The target is an anti-sigma factor antagonist from Actinomycetes.

Target sequence: MTAIENADRPGRLSFAHHVVDGIRVVTMRGEIDHDVKDLFEEALLTGGDGAPPPRIVVDLGGVTFMDSSGINVLVAAHRRVSGERGWLRIAAAQESVLRVLQLVGVDTFIPCHPAIEQALSG

Starting nanobody binder, numbered sequentially along the chain: EVKLVESGGGLVQPGGSLRLSCAASGFTVSSADMGWYRQTPGKQRDLVADISISGSIYYGDSVKGRFTISRDNTKNTVYLQMNSLKPEDTAVYYCAALVLLGRLQEYWGQGTQVTVSS

This is the structural model for those sequences.
Amino acid sequence: MTAIENADRPGRLSFAHHVVDGIRVVTMRGEIDHDVKDLFEEALLTGGDGAPPPRIVVDLGGVTFMDSSGINVLVAAHRRVSGERGWLRIAAAQESVLRVLQLVGVDTFIPCHPAIEQALSG
Amino acid sequence: EVKLVESGGGLVQPGGSLRLSCAASGFTVSSADMGWYRQTPGKQRDLVADISISGSIYYGDSVKGRFTISRDNTKNTVYLQMNSLKPEDTAVYYCAALVLLGRLQEYWGQGTQVTVSS
Repeated sequence: MTAIENADRPGRLSFAHHVVDGIRVVTMRGEIDHDVKDLFEEALLTGGDGAPPPRIVVDLGGVTFMDSSGINVLVAAHRRVSGERGWLRIAAAQESVLRVLQLVGVDTFIPCHPAIEQALSG
Repeated sequence: EVKLVESGGGLVQPGGSLRLSCAASGFTVSSADMGWYRQTPGKQRDLVADISISGSIYYGDSVKGRFTISRDNTKNTVYLQMNSLKPEDTAVYYCAALVLLGRLQEYWGQGTQVTVSS
């Protein structure tokens, strides 16, 4: 149960997760930069019990800023999840964050969907 | 121009060791996600090991404790030390990089054959 681990911290990033049909949905809120990169990586890569291939939806709907630190975390997570025959998908990125992801080309490696429902169905 | 050149493959007996090298040019290995993959005919490439930009390391379950990934920034080279080799490790091994040079791009080497036979 990690849904509220950062709820009491005044700050830059908090997250929660839940499971929908074997898919882990990680919901992020705040800003993603170098100060929180380790927390972001932990949120994405820790939390399964290692059962079936990891299937992860990263809900960026509450994320107002992302820099290269966040992109590097997404790239590393994508590579490792894909290496275990799973997948990682991005949902609900705000317009400013989505534009950065598209400009850098992350969307050619990691599917970006406008809503969690679309990311869950693929 | 980005290039990845693998070397160090060959024929080895079970229980033996090999060290693979991946010499990179066109980018600095410490600023990219670097990884080793392997592929047998008719199967998808499997991730063997990777080292992220931050230095965090991942190993596939079948190679944990036997293989070690490392990078040498002064030689701009990534290594895969393979110990206690088994016939099941026989494959073409590929070096791969995810490099952010304006845009995120994926690069692959040509591959090096590793054969473990009794």

Every structure and outcome here comes from a prediction model, and none was measured in a binding experiment.

## Mutant 1: Ile57Leu

Ile57, in the binder's CDR2, only grazes target Arg80. What happens when it becomes its isomer, leucine?

Prediction: The mutation is expected to help, and this becomes the best design so far. Leu57 makes the same marginal contact with Arg80, so the contacts do not explain the gain.

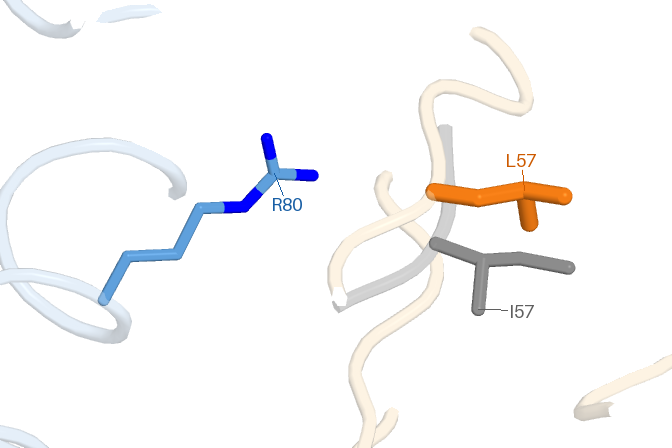
Ile57Leu beside target Arg80, with the old side chain gray, the new one orange and the target blue. In every panel, a dashed line is a polar contact in that particular model; the discussion ignores those that don't recur across predictions.

## Mutant 2: Arg103Leu

In CDR3, binder Arg103 hydrogen-bonds to the backbone of target Gln102. How does a nonpolar leucine fare here?

Prediction: Predicted binding is weaker, so arginine stays. The leucine rests against target Val104, and binder Asp33, Leu47 and Asp50 gain packing with target Arg79. These contacts apparently cannot make up for losing a long side chain able to reach the target's backbone.

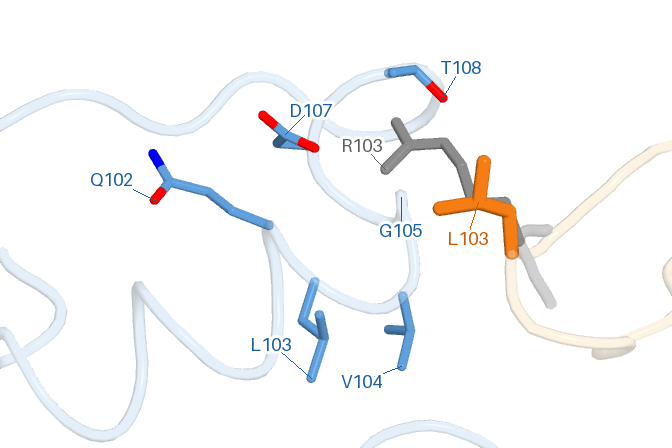
Arg103Leu with target Gln102, Leu103, Val104 and nearby residues.

## Mutant 3: Asp33Val

Asp33, in the binder's CDR1, touches target Val75 and holds target Arg79 through a salt bridge and a backbone hydrogen bond. What does valine do in its place?

Prediction: It is expected to hurt badly and is dropped. The model finds no reliable placement for the binder. A short, branched, nonpolar side chain probably gives up the charge pairing while offering little packing in return.

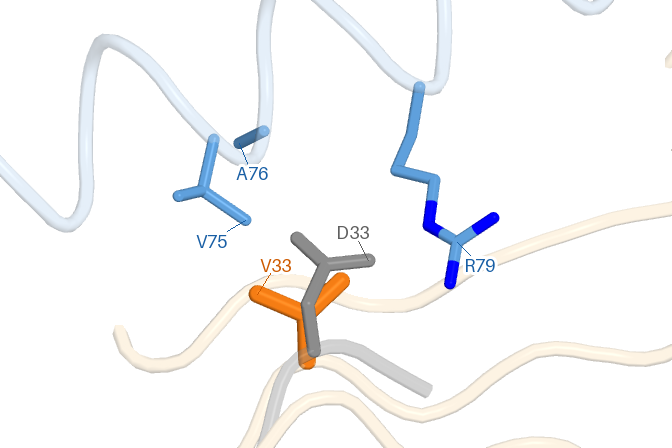
Asp33Val with target Val75, Ala76 and Arg79.

## Mutant 4: Ile53Leu

Binder Ile53, in CDR2, lies against target Asn72. Does changing it to leucine matter?

Prediction: The mutation is predicted to be deleterious and is not kept. Leu53 still meets Asn72, and binder Asp33 gains packing with target Arg79, so no lost contact accounts for the result. The site may prefer a side chain that branches nearer the backbone.

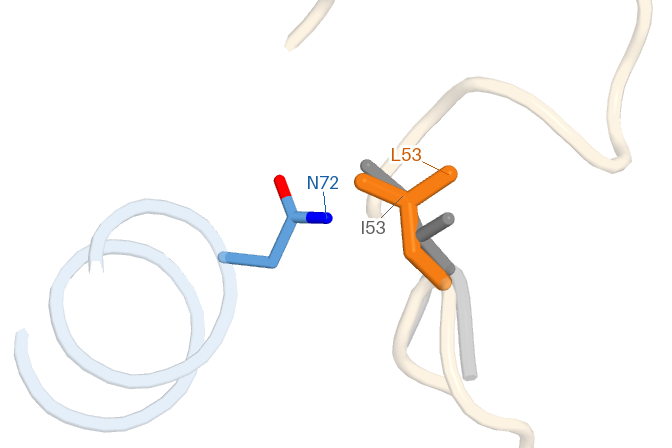
Ile53Leu next to target Asn72.

## Mutant 5: Tyr58Asp

The binder's CDR2 residue Tyr58 lies across target Arg80 and Glu84 and hydrogen-bonds to the latter. What follows if it becomes aspartate?

Prediction: Predicted binding is much weaker, with no dependable model of the complex, and Tyr58 remains. Aspartate likely removes the ring's packing surface and brings a negative charge near Glu84.

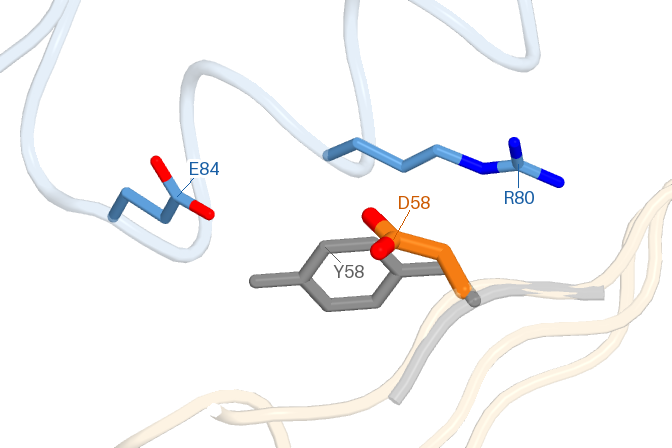
Tyr58Asp overlaid on the earlier design's pose, with target Arg80 and Glu84.

## Mutant 6: Arg103Asn

Binder Arg103 bonds to the backbone of target Gln102. How does asparagine, another hydrogen-bond donor, compare?

Prediction: It is expected to reduce affinity sharply, and arginine is retained. Asn103 only brushes target Leu103 and Val104. Binder Asp50 gains a salt bridge to target Arg79, but binder Leu100 loses its contact with Val104. Polarity alone seems insufficient without arginine's length or charge.

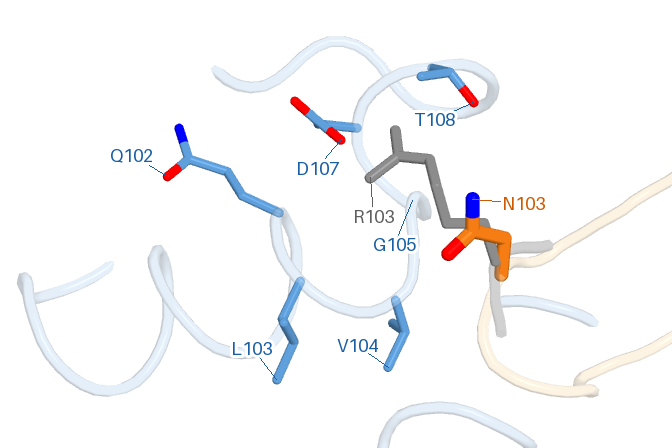
Arg103Asn with target Gln102, Leu103, Val104 and their neighbors.

## Mutant 7: Leu104Asp

Leu104, in the binder's CDR3, sits against target Val75, Val106 and Phe109, while its backbone hydrogen-bonds to that of target Val104. What is the effect of aspartate here?

Prediction: This mutation is predicted to be strongly deleterious and is discarded. The binder cannot be placed with confidence. Burying a charge among nonpolar side chains costs it its surrounding water without supplying a partner, which is the likely problem.

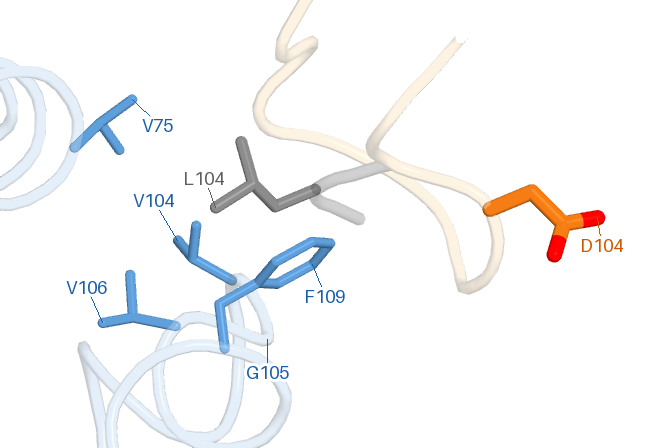
Leu104Asp superimposed on the earlier design's pose, near target Val75, Val104, Val106 and Phe109.

## Mutant 8: Leu104Met

Methionine is nonpolar, unbranched and flexible. How does it do in place of binder Leu104, against target Val75, Val106 and Phe109?

Prediction: It is expected to hurt, so leucine stays. Met104 keeps the backbone bond to target Val104 and the contact with Phe109, but loses Val75 and Val106. Binder Arg103 also loses its bond to target Gln102. Leucine's forked shape appears to fill this patch better.

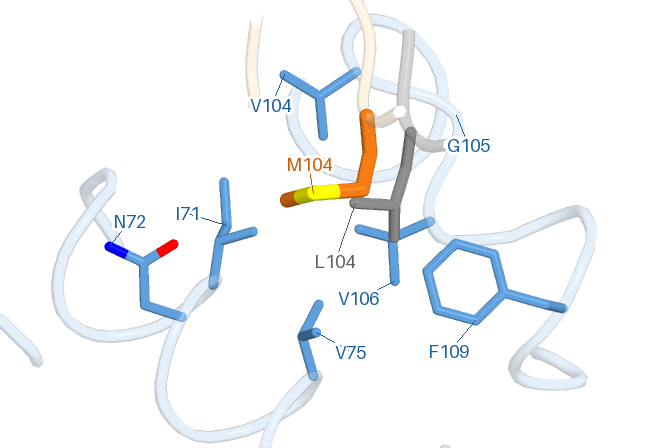
Leu104Met among target residues including Val75, Val104, Val106 and Phe109.

## Mutant 9: Asp33Tyr

Binder Asp33 touches target Val75 and pairs with target Arg79. What if a large aromatic residue replaces it?

Prediction: Predicted binding is weaker, and the best design so far is unchanged. Tyr33 covers target Val75, Ala76 and Arg79. Binder Glu106 gains a salt bridge to Arg79 and binder Asp50 gains packing with target Arg80, while binder Arg103 loses its bond to target Gln102. This mix of gains and losses gives no clear explanation.

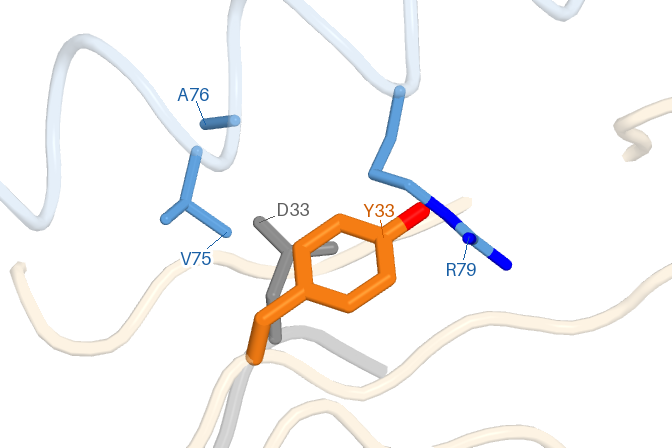
Asp33Tyr with target Val75, Ala76 and Arg79.

## Mutant 10: Ile53Val

Valine branches like isoleucine but has one carbon fewer. How does it fare in place of binder Ile53, against target Asn72?

Prediction: The mutation is expected to enhance affinity and joins Ile57Leu in the best design so far. Val53 still contacts Asn72. Binder Asp50 gains a salt bridge to target Arg79, while binder Arg103 loses its bond to target Gln102. The smaller side chain may let CDR2 settle more comfortably against the target's helix.

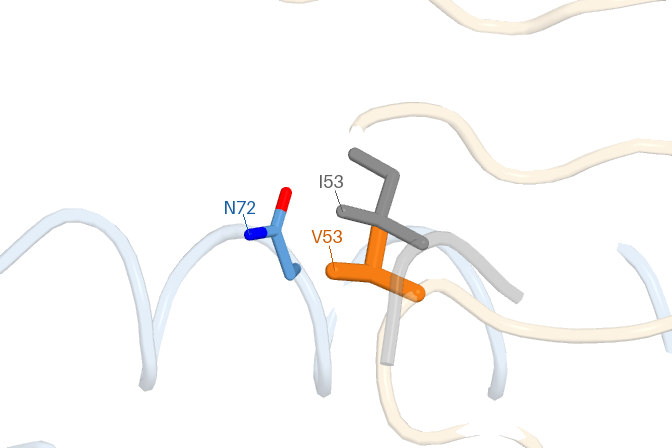
Ile53Val next to target Asn72.

## Mutant 11: Ser52Asp

Ser52, in the binder's CDR2, is just within reach of target Glu41, Ala76 and Arg80. What does a negative charge do here?

Prediction: It is predicted to be deleterious, and serine is kept. Asp52 packs against Ala76 and forms a salt bridge with Arg80, but it also lies close to Glu41. Repulsion between the two acids probably outweighs the new attraction.

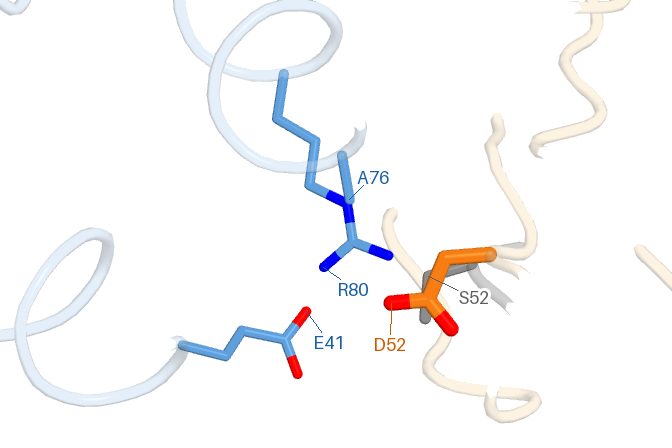
Ser52Asp with target Glu41, Ala76 and Arg80.

## Mutant 12: Glu106Val

Binder Glu106, in CDR3, leans on target Phe109. How does valine suit this aromatic neighbor?

Prediction: It is expected to reduce affinity greatly and is not adopted. No trustworthy binding arrangement emerges. Valine may be too short to reach Phe109, and it removes a negative charge from the vicinity of target Arg79.

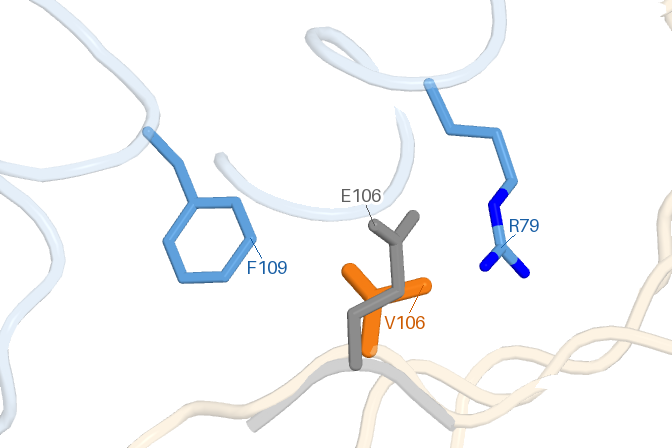
Glu106Val placed on the earlier design's pose, with target Arg79 and Phe109.

## Mutant 13: Ser56Glu

In CDR2, binder Ser56 hydrogen-bonds to target Glu41 and Arg80 and also makes a backbone bond with Arg80. What changes with glutamate?

Prediction: Predicted binding is weaker, so Ser56 stays. Glu56 presses against the like-charged Glu41, the serine's hydrogen bonds disappear, and binder Asp50 loses its salt bridge to Arg80. As at binder position 52, an acid seems poorly suited to the space beside Glu41.

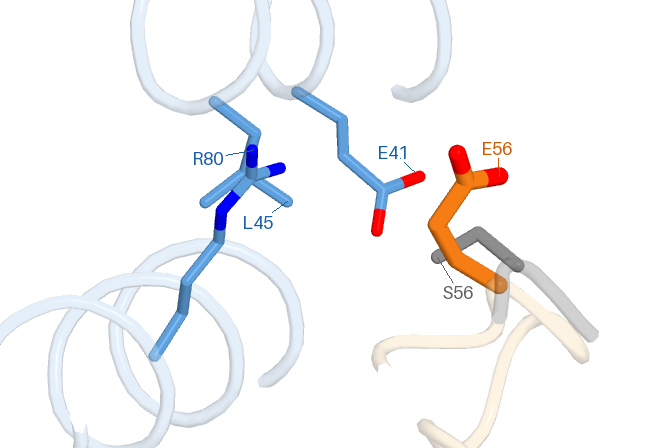
Ser56Glu with target Glu41, Leu45 and Arg80.

## Mutant 14: Asp33Tyr

Binder Asp33 still touches target Val75 and pairs with target Arg79, but the best design so far now carries Val53. What does tyrosine do in this setting?

Prediction: Here it is predicted to be beneficial and is carried forward. Tyr33 again covers target Val75, Ala76 and Arg79. Binder Glu106 gains a salt bridge to Arg79, while binder Asp50 loses its own and gains packing with target Arg80.

Only binder position 53 distinguishes this sequence from mutant 9. The smaller valine may give the binder room to accommodate the ring. Also, the bond to target Gln102 lost in mutant 9 is already absent here. A mutation's effect can depend on the design that receives it.

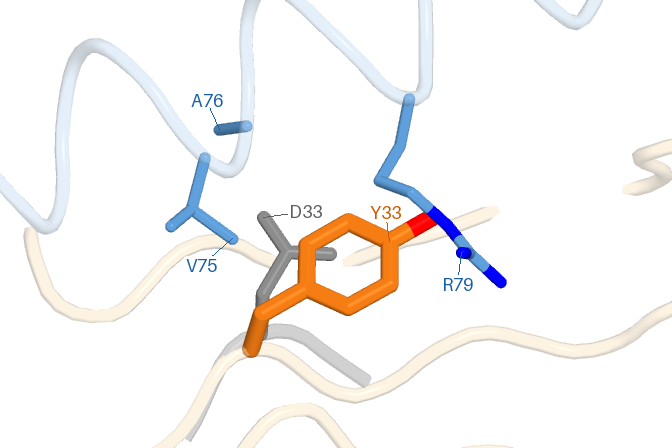
Asp33Tyr beside target Val75, Ala76 and Arg79.

## Mutant 15: Leu98Gln

Leu98, in the binder's CDR3, contacts target Val75, Arg79 and Phe109. How does polar glutamine fare in these mixed surroundings?

Prediction: The mutation is predicted to be neutral, and leucine is retained. Gln98 keeps Val75 and hydrogen-bonds to Arg79, but both it and binder Glu106 lose contact with Phe109. Binder Leu104 gains packing with target Ile71. The gains and losses plausibly cancel.

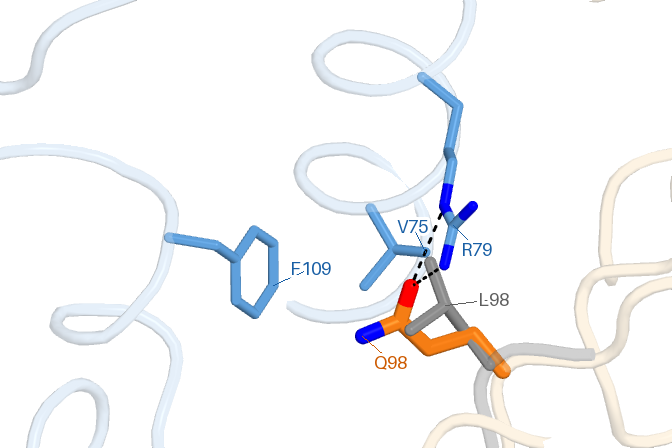
Leu98Gln with target Val75, Arg79 and Phe109.

## Mutant 16: Leu104Asn

Binder Leu104 rests on target Val75, Val106 and Phe109 and shares a backbone bond with target Val104. What about asparagine, uncharged and similar in size?

Prediction: It is expected to hurt severely and is rejected. The modelled complex is too uncertain to read contacts from. Together with the aspartate mutant, this suggests that the patch disfavors polar side chains even when they carry no charge.

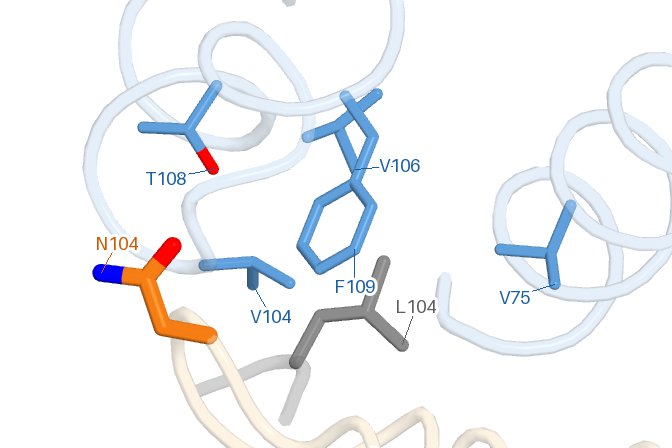
Leu104Asn overlaid on the earlier design's pose, near target Val75, Val104, Val106 and Phe109.

## What this target wants

The best design overall carries Asp33Tyr, Ile53Val and Ile57Leu. Its interface is modelled with confidence, and its predicted binding is much stronger than that of the starting design.

Final sequence: EVKLVESGGGLVQPGGSLRLSCAASGFTVSSAYMGWYRQTPGKQRDLVADISVSGSLYYGDSVKGRFTISRDNTKNTVYLQMNSLKPEDTAVYYCAALVLLGRLQEYWGQGTQVTVSS

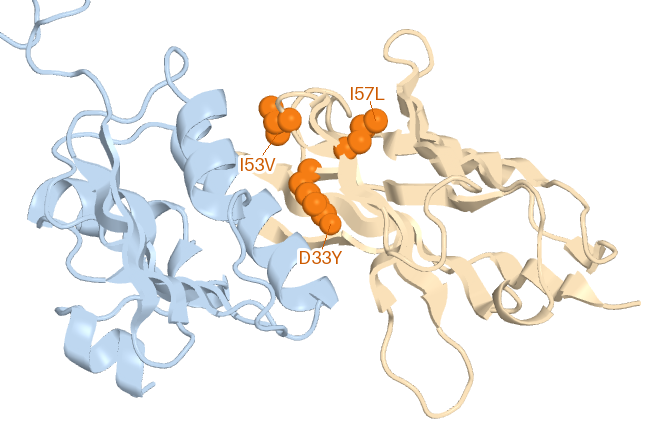
The final complex, with the target pale blue, the binder pale orange and the side chains that differ from the start as orange spheres.

The predictions favor a binder that serves two surfaces of the target. The nonpolar one, formed by target Val75, Val104, Val106 and Phe109, is covered by the binder's CDR3 leucines 98, 100 and 104. Position 104 prefers leucine to methionine and strongly disfavors aspartate or asparagine, whereas position 98 tolerates glutamine. Alongside them, the long, charged binder residues Arg103 and Glu106 are favored over the shorter replacements tried.

The charged surface centers on target Arg79 and Arg80, which pair with binder Glu106 and Asp50 respectively. Here the predictions favor a binder with tyrosine at 58, small uncharged serines at 52 and 56, compact valine at 53 and, for unclear reasons, leucine at 57. Tyrosine at 33 is favored with Val53 but not with Ile53. The binder's framework also takes part, with Tyr37 bonding to target Arg79 and Asp46 pairing with target Arg85, though neither is varied here.

The predictions argue against acids beside target Glu41, polar side chains at binder position 104, aspartate at 58, and valine at 33 or 106.